Edits to a minibinder against a Flavobacteriales DUF4625 protein

The target is a DUF4625 domain-containing protein from a Flavobacteriales bacterium.

Target sequence: MKSLKYILVALLLLAFSCKKEEVDPEFRITLKNTTPTNLQEFQENVMVTIEYQHPEGFMGFSDPDYLSLEIHDSRLTNPDFYHLQPLSPPSQTISIQGKINIEIDSPFRFGNGNSETLTYSLRIQDNKSKWSNTVTTPIITVNK

Starting binder sequence: MKKYSFTLEVDENMAKKRPLSPERLEAMVERLRGILEQGENPDTFLRYLRDRGITLTYKETDDDDQ

Predicted structure:
Amino acid sequence: MKSLKYILVALLLLAFSCKKEEVDPEFRITLKNTTPTNLQEFQENVMVTIEYQHPEGFMGFSDPDYLSLEIHDSRLTNPDFYHLQPLSPPSQTISIQGKINIEIDSPFRFGNGNSETLTYSLRIQDNKSKWSNTVTTPIITVNK
Amino acid sequence: MKKYSFTLEVDENMAKKRPLSPERLEAMVERLRGILEQGENPDTFLRYLRDRGITLTYKETDDDDQ
Repeated sequence: MKSLKYILVALLLLAFSCKKEEVDPEFRITLKNTTPTNLQEFQENVMVTIEYQHPEGFMGFSDPDYLSLEIHDSRLTNPDFYHLQPLSPPSQTISIQGKINIEIDSPFRFGNGNSETLTYSLRIQDNKSKWSNTVTTPIITVNK
Repeated sequence: MKKYSFTLEVDENMAKKRPLSPERLEAMVERLRGILEQGENPDTFLRYLRDRGITLTYKETDDDDQ
């Protein structure tokens, strides 16, 4: 039964899928708003509003060297990382919900066309190095 | 095709708080190159960068010197 062996090996390979990040299923974010979604380059920042919930309530660090916000511009291969202001006191372990307004510097065209499109994919990290799920903005159009 | 030399400097405070990926920095340089090659005025883009703590300068290089 050689085909059964290959099926079993394929299933094992899928089980070995690379886990680069730790995701906590109880640490959730949802995308609430993105504005504007049609903008002139250099002139308008993009405001992204997310809602979060975390059973232990620890988000971000007061130390600005901790970069707990990941934003991935769809036109690039690699994300950028930012400091996220603490969302709860470090000494408290409580369930927390809230909204975060994230202001992203005005995108600009990388190329020479009259417009470009992009999305931002965002996730945030708690104080135990666990990432939330990822949320993705609607398509954003950047004009000359 | 004209040739350019570019220098990019990031404000020390900006670099600590908001490190930009090398890929994003490269995109800034390539966008300036594109503006210059199209014969457009780069001043709006350079001002946008300066307002954000990024100084990007350029110098047209001599064709004869390679």

All structures and effects described here come from computational prediction, and real binding may differ.

The first variant, K16R/E26Q/F45Y/R52N, is predicted to diminish binding sharply. In the baseline, here the starting design, F45 on the binder's third helix rests against target F42 and F108, while binder R52 forms a salt bridge with target D105. Tyrosine adds a hydroxyl to a greasy contact, and asparagine removes a charge. Either might matter, but the variant has no reliable placement on the target to inspect.

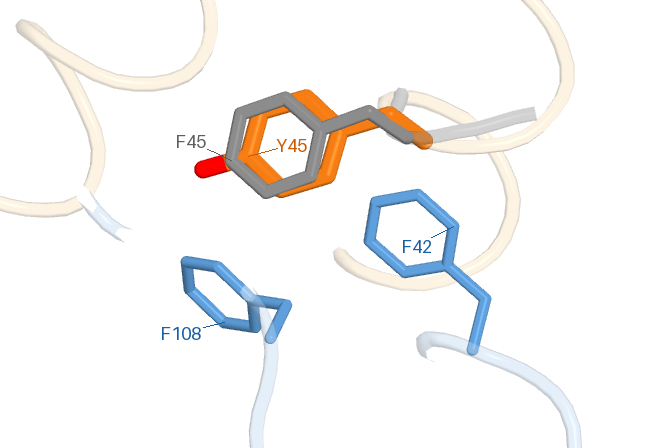
F45Y beside target F42 and F108, with the old side chain gray, the new one orange and target residues blue. Here and below, any dashes link polar atoms that lie close in one sampled model; only those that persist from model to model count as bonds in the text.

R24Q/A27Q/R31K/I35T also underperforms badly in silico, with no dependable pose. All four edits lie on the binder's second helix, where R24 pairs with target D73 and D80, and R31 pairs with target E41 while hydrogen bonding to the backbone of target R109. Glutamine cannot form salt bridges, and lysine lacks arginine's broad fan of hydrogen bond donors, so both polar networks may suffer.

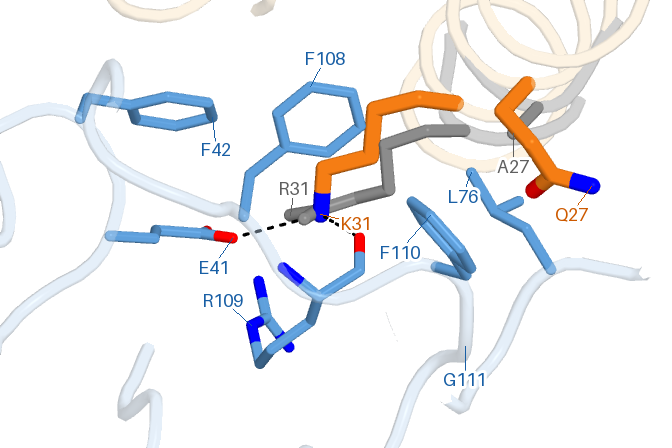
R31K and A27Q, with target E41, F108, R109 and F110 among the residues shown.

For L20P/E23A/F45W, the predicted effect is strongly negative, and the docking is again uncertain. Binder E23 normally hydrogen bonds to the target loop at T77 and N78, which an alanine side chain cannot do. Proline also constrains the binder loop leading into the second helix, and tryptophan needs more room beside the two target phenylalanines.

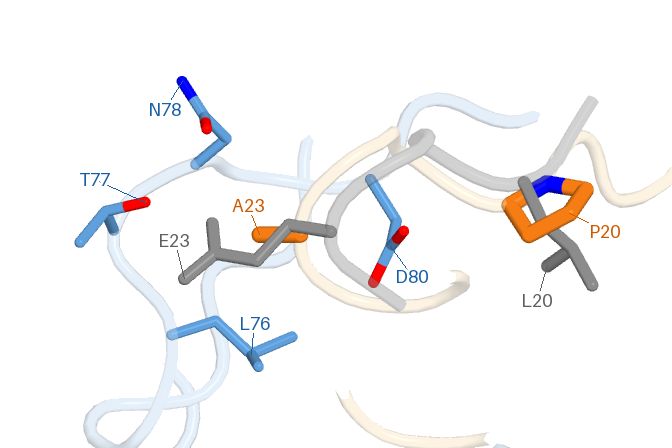
E23A and L20P near target L76, T77, N78 and D80.

K17A/R18D/E23D/R24K is computed to be highly unfavorable and yields no trustworthy complex. R18D puts a negative charge where the binder had a salt bridge with target D105. E23D and R24K look conservative, but they shorten or reshape side chains that reach target N78, D73 and D80, so keeping the charge need not keep the bonds.

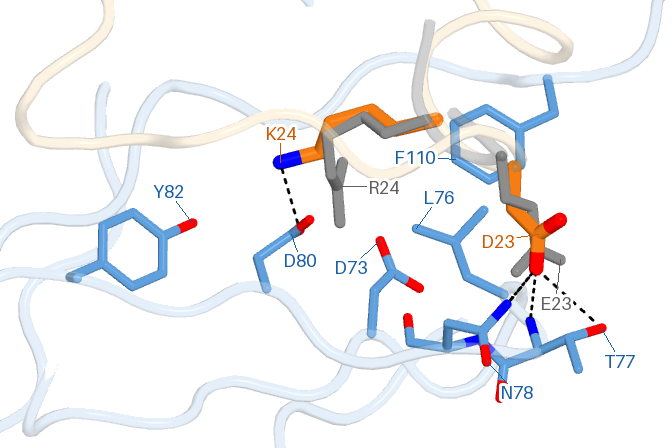
E23D and R24K with target D73, T77, N78 and D80.

E23I/A27W/R31K is predicted to be damaging. Binder A27 lies against target F110, and tryptophan there might crowd the helix away from the surface. Isoleucine also gives up the side-chain hydrogen bonds of binder E23, and lysine alters the group facing target E41. With no settled pose, these explanations remain guesses.

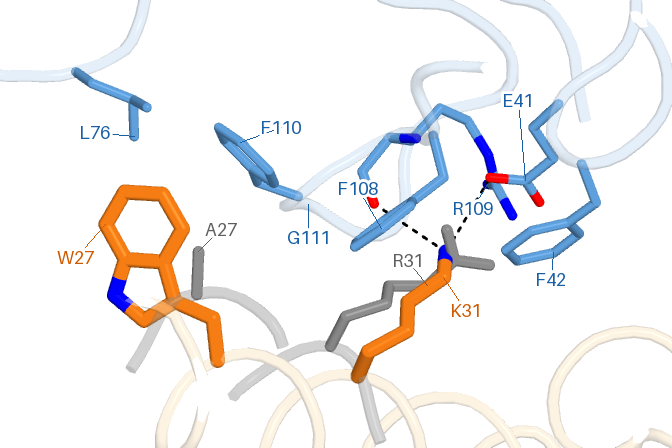
R31K and A27W among target residues including E41, F108, R109 and F110.

F45Y/R52L/K59E/D63T underperforms in silico. This time there are contacts to compare: binder Y45 still sits against target F42 and F108, and binder L52 still touches target D105 but cannot pair with its charge. Binder R31 also loses its contact with target F108. Since binder positions 59 and 63 stay clear of the target, the missing salt bridge is a reasonable suspect.

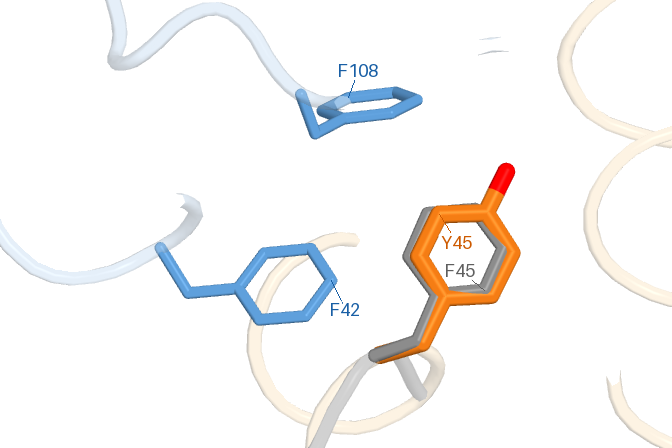
F45Y alongside target F42 and F108.

With A27K/E40D/Y48Q, the predicted effect is negative and the binder's position is poorly defined. Binder Y48 does two jobs, laying its ring against target F42 and F108 and hydrogen bonding to the backbone of target S106. Glutamine can donate a bond but has no ring. The other edits put a long, charged chain beside target F110 and shorten the binder acid that pairs with target K144.

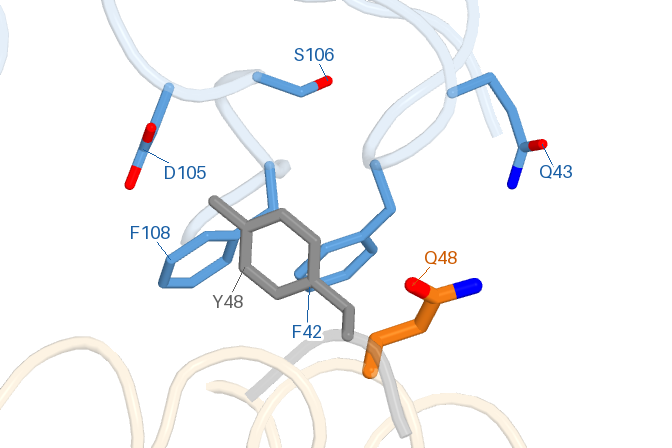
Y48Q with target F42, S106 and F108.

R18Y/I35L/F45I/Y48T is predicted to weaken binding severely. It strips both aromatic rings from the binder's third helix, leaving smaller, branched side chains that probably cover target F42 and F108 poorly. It also removes the charge that binder R18 offers target D105. No convincing bound arrangement emerges.

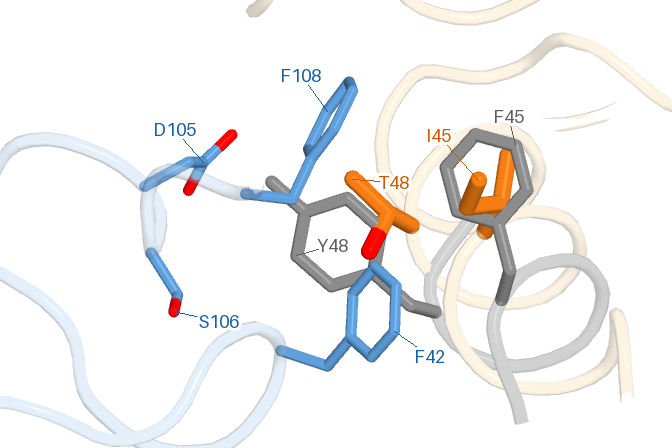
Y48T and F45I near target F42, S106 and F108, with the variant laid onto the earlier design's pose.

K17F/R18H/E40S/Y48H is computed to be very unfavorable, again without a clear binding mode. Histidine keeps a ring at binder position 48, but it is smaller and more polar than tyrosine and may not span the distance to target S106. The binder's salt bridges to target D105 through R18 and to target K144 through E40 are probably forfeited too.

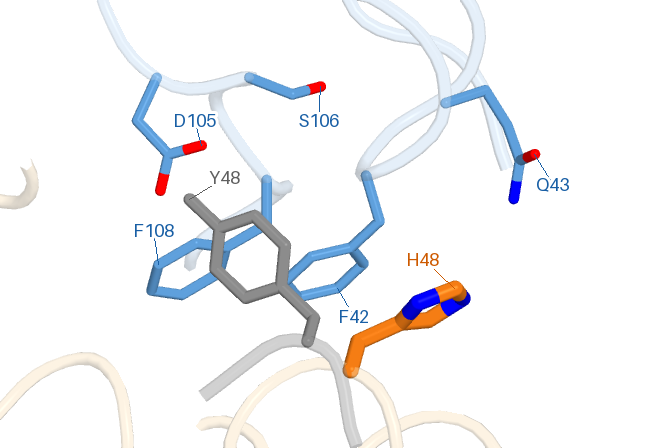
Y48H facing target F42, S106 and F108.

The predicted effect of Q38A/R52N/D63S is a large drop in binding, with no stable placement. Binder D63 has no regular target contact, which directs suspicion to the other edits. Alanine trims the side chain that meets target N112, and asparagine removes the positive charge facing target D105.

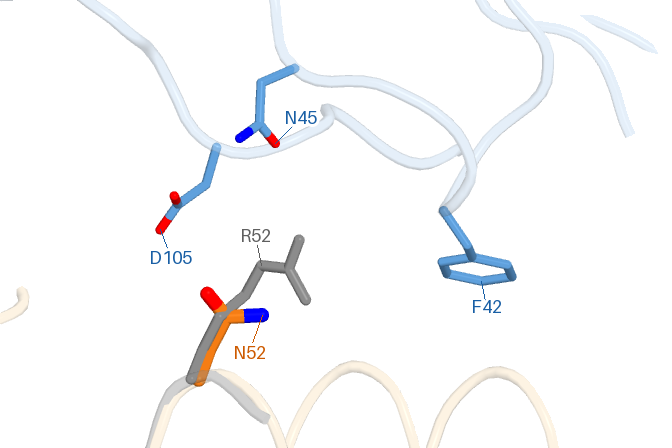
R52N with target F42, N45 and D105.

K16R/P19R/T44E is predicted to boost binding greatly and becomes the baseline. Binder P19 touched only target L67. Arginine keeps that contact, adds one with target F81, and forms a backbone-to-backbone hydrogen bond with that strand residue. Proline has no amide hydrogen and restricts the chain, so replacing it may let the binder loop lie along the strand. Nearby, binder L20 now settles against target D80 and Y82.

On the third helix, binder E44 keeps the contact with target F42 and adds a hydrogen bond to target Q43, while binder R16 only grazes target P64, D65 and L67. The gain comes despite losing the salt bridge from binder R18 to target D105 and one hydrogen bond from binder S21 to target D80. The loop pairing is an attractive explanation, though the three edits are not tested apart.

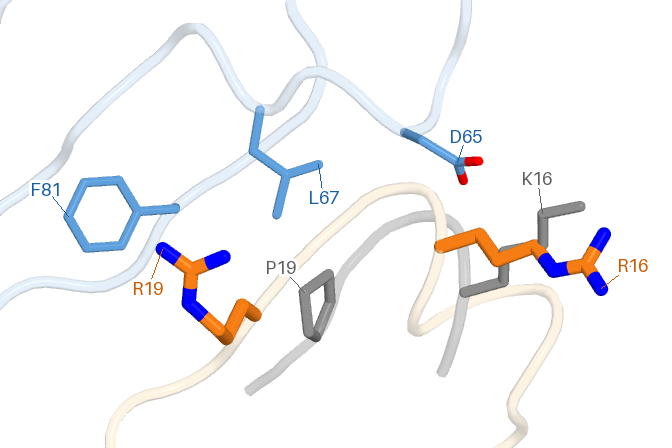
P19R and K16R with target D65, L67 and F81.

Against this new baseline, R18F/E23Y/E44M/Y48E underperforms by a wide margin in silico. Binder E48 retains target F42 but loses S106 and F108, and binder R31 slips off target F108 as well. Binder Y23 touches more of the target's L76 to N78 stretch yet lacks the hydrogen bond to N78, and binder M44 loses the bond to target Q43. Binder F18 still meets target Y82. The extra contact at position 23 apparently cannot make up for the losses.

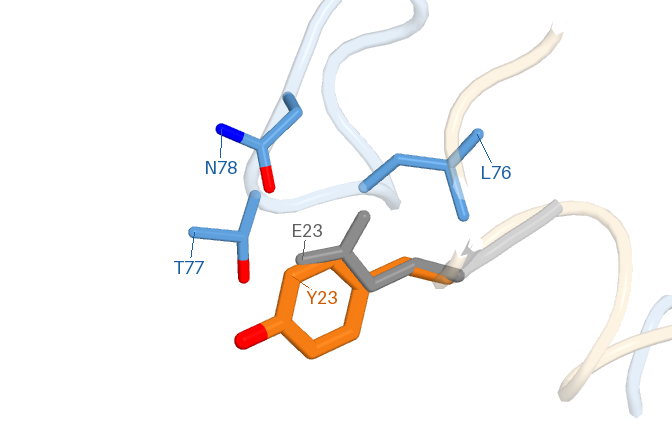
E23Y against target L76, T77 and N78.

L20P/A27G/E40A is predicted to be very damaging. Binder P20 loses target Y82 and only brushes D80, binder G27 scarcely reaches target F110, and binder A40 cannot keep the salt bridge to target K144. Each edit thins the interface, and glycine may also loosen the second helix.

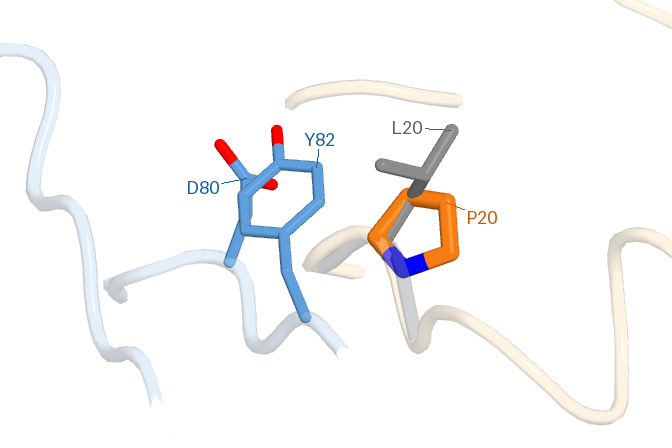
L20P beside target D80 and Y82.

K17P/E37N/R52N is computed to be unfavorable. Binder P17 preserves the backbone hydrogen bond that K17 makes to target H83 in the baseline and adds contact with target P64, while binder R16 picks up target Y82. Position 37 of the binder stays away from the target. The visible loss is at binder N52, which touches target D105 without a salt bridge, again suggesting that the charge matters.

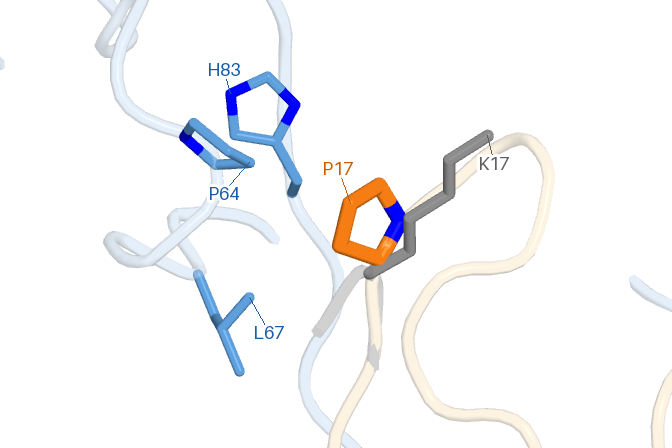
K17P with target P64, L67 and H83.

S5A/E37N/Q38L/Q66N is predicted to be advantageous, and all four edits are carried into the baseline. Only binder position 38 meets the target: glutamine was just skimming target N112, whereas leucine sits against it. Binder S21 also regains its hydrogen bond to target D80. Closer packing at the end of the second helix may help, though effects of the other edits on the binder's own fold cannot be excluded.

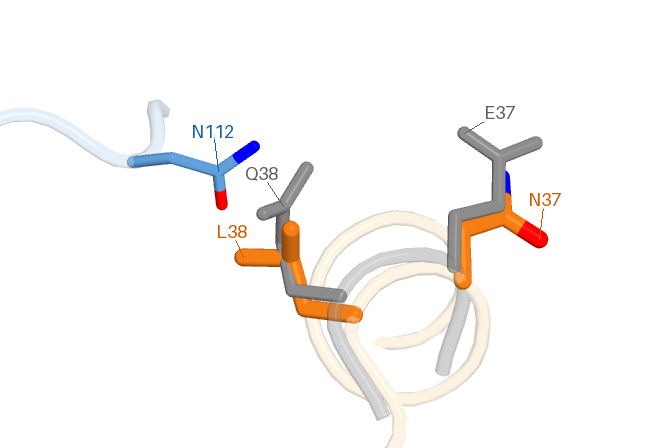
Q38L and E37N with target N112.

E23L/R31N/E44Q is predicted to diminish binding substantially. Binder N31 still reaches target F108, but loses the salt bridge to target E41 and the backbone bond to target R109. Removing a positive charge from beside R109 seems poor compensation. Binder L23 and Q44 give up hydrogen bonds to target N78 and Q43, respectively. Although binder M28 gains contact with target F108, both contacts added by the preceding variant disappear.

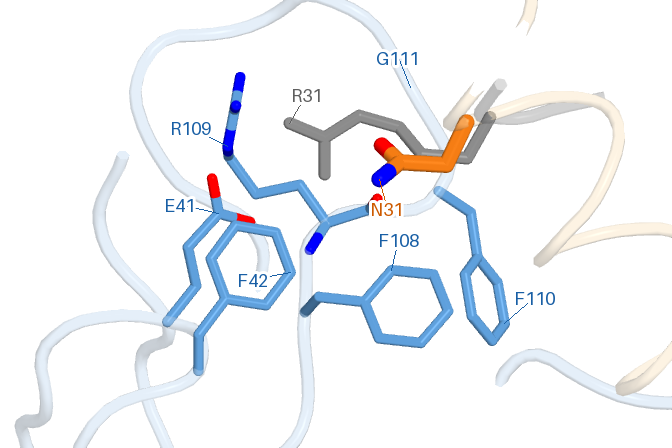
R31N with target E41, F108 and R109 among its surroundings.

For R16I/R18K/F45A/R52Q, the predicted effect is heavily negative. In the current baseline binder R16 forms a salt bridge with target D65, which isoleucine trades for contact with target P64. Binder Q52 loses the salt bridge to target D105, and binder A45 no longer reaches target F108. Binder K18 keeps target Y82 and binder M28 moves against target F108, but these seem insufficient to offset two lost charge pairs and a missing ring.

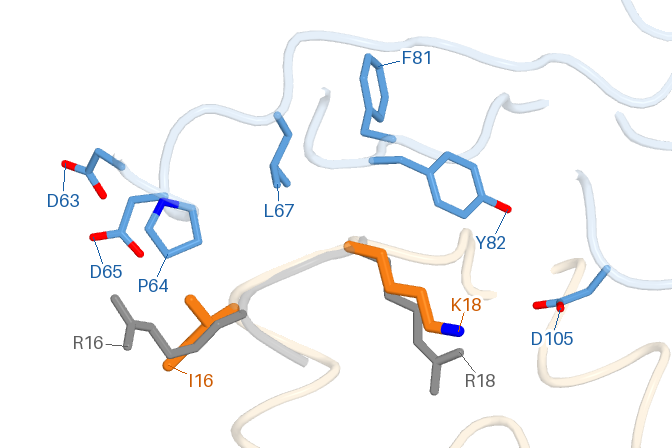
R16I and R18K with target P64, D65, Y82 and D105.

The best design overall carries S5A/K16R/P19R/E37N/Q38L/T44E/Q66N. It is predicted to bind far better than the start, and its interface is modelled with confidence.

Final binder sequence: MKKYAFTLEVDENMARKRRLSPERLEAMVERLRGILNLGENPDEFLRYLRDRGITLTYKETDDDDN

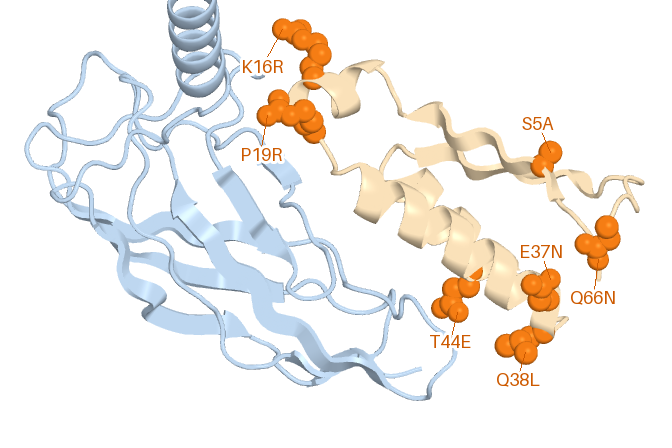
The final complex, with the target pale blue, the binder pale orange and side chains that differ from the start as orange spheres.

Because the edits always come in groups, the preferences at single positions are inferences. The predictions favor a binder loop that runs along target F81 to H83, with backbone hydrogen bonds from binder positions 17 and 19, arginine in place of proline at 19, leucine at 20 against target Y82, and serine at 21 bonding to target D80. They also favor aromatic cover for target F42 and F108, supplied by binder F45 and Y48, with the tyrosine also bonding to target S106. Alanine at binder position 27 suits target F110, and leucine at 38 suits target N112.

Around these contacts, the predictions favor arginines facing the target's acids: binder R16 at D65, R24 at D73 and D80, R31 at E41, and R52 at D105. Glutamates at binder positions 23 and 44 provide hydrogen bonds to target N78 and Q43. The changes to avoid, on this computed evidence, are neutralizing or shortening those arginines, replacing either aromatic ring, putting proline at binder position 20, putting glycine or a large residue at 27, and exchanging the glutamates' hydrogen bonds for hydrophobic bulk.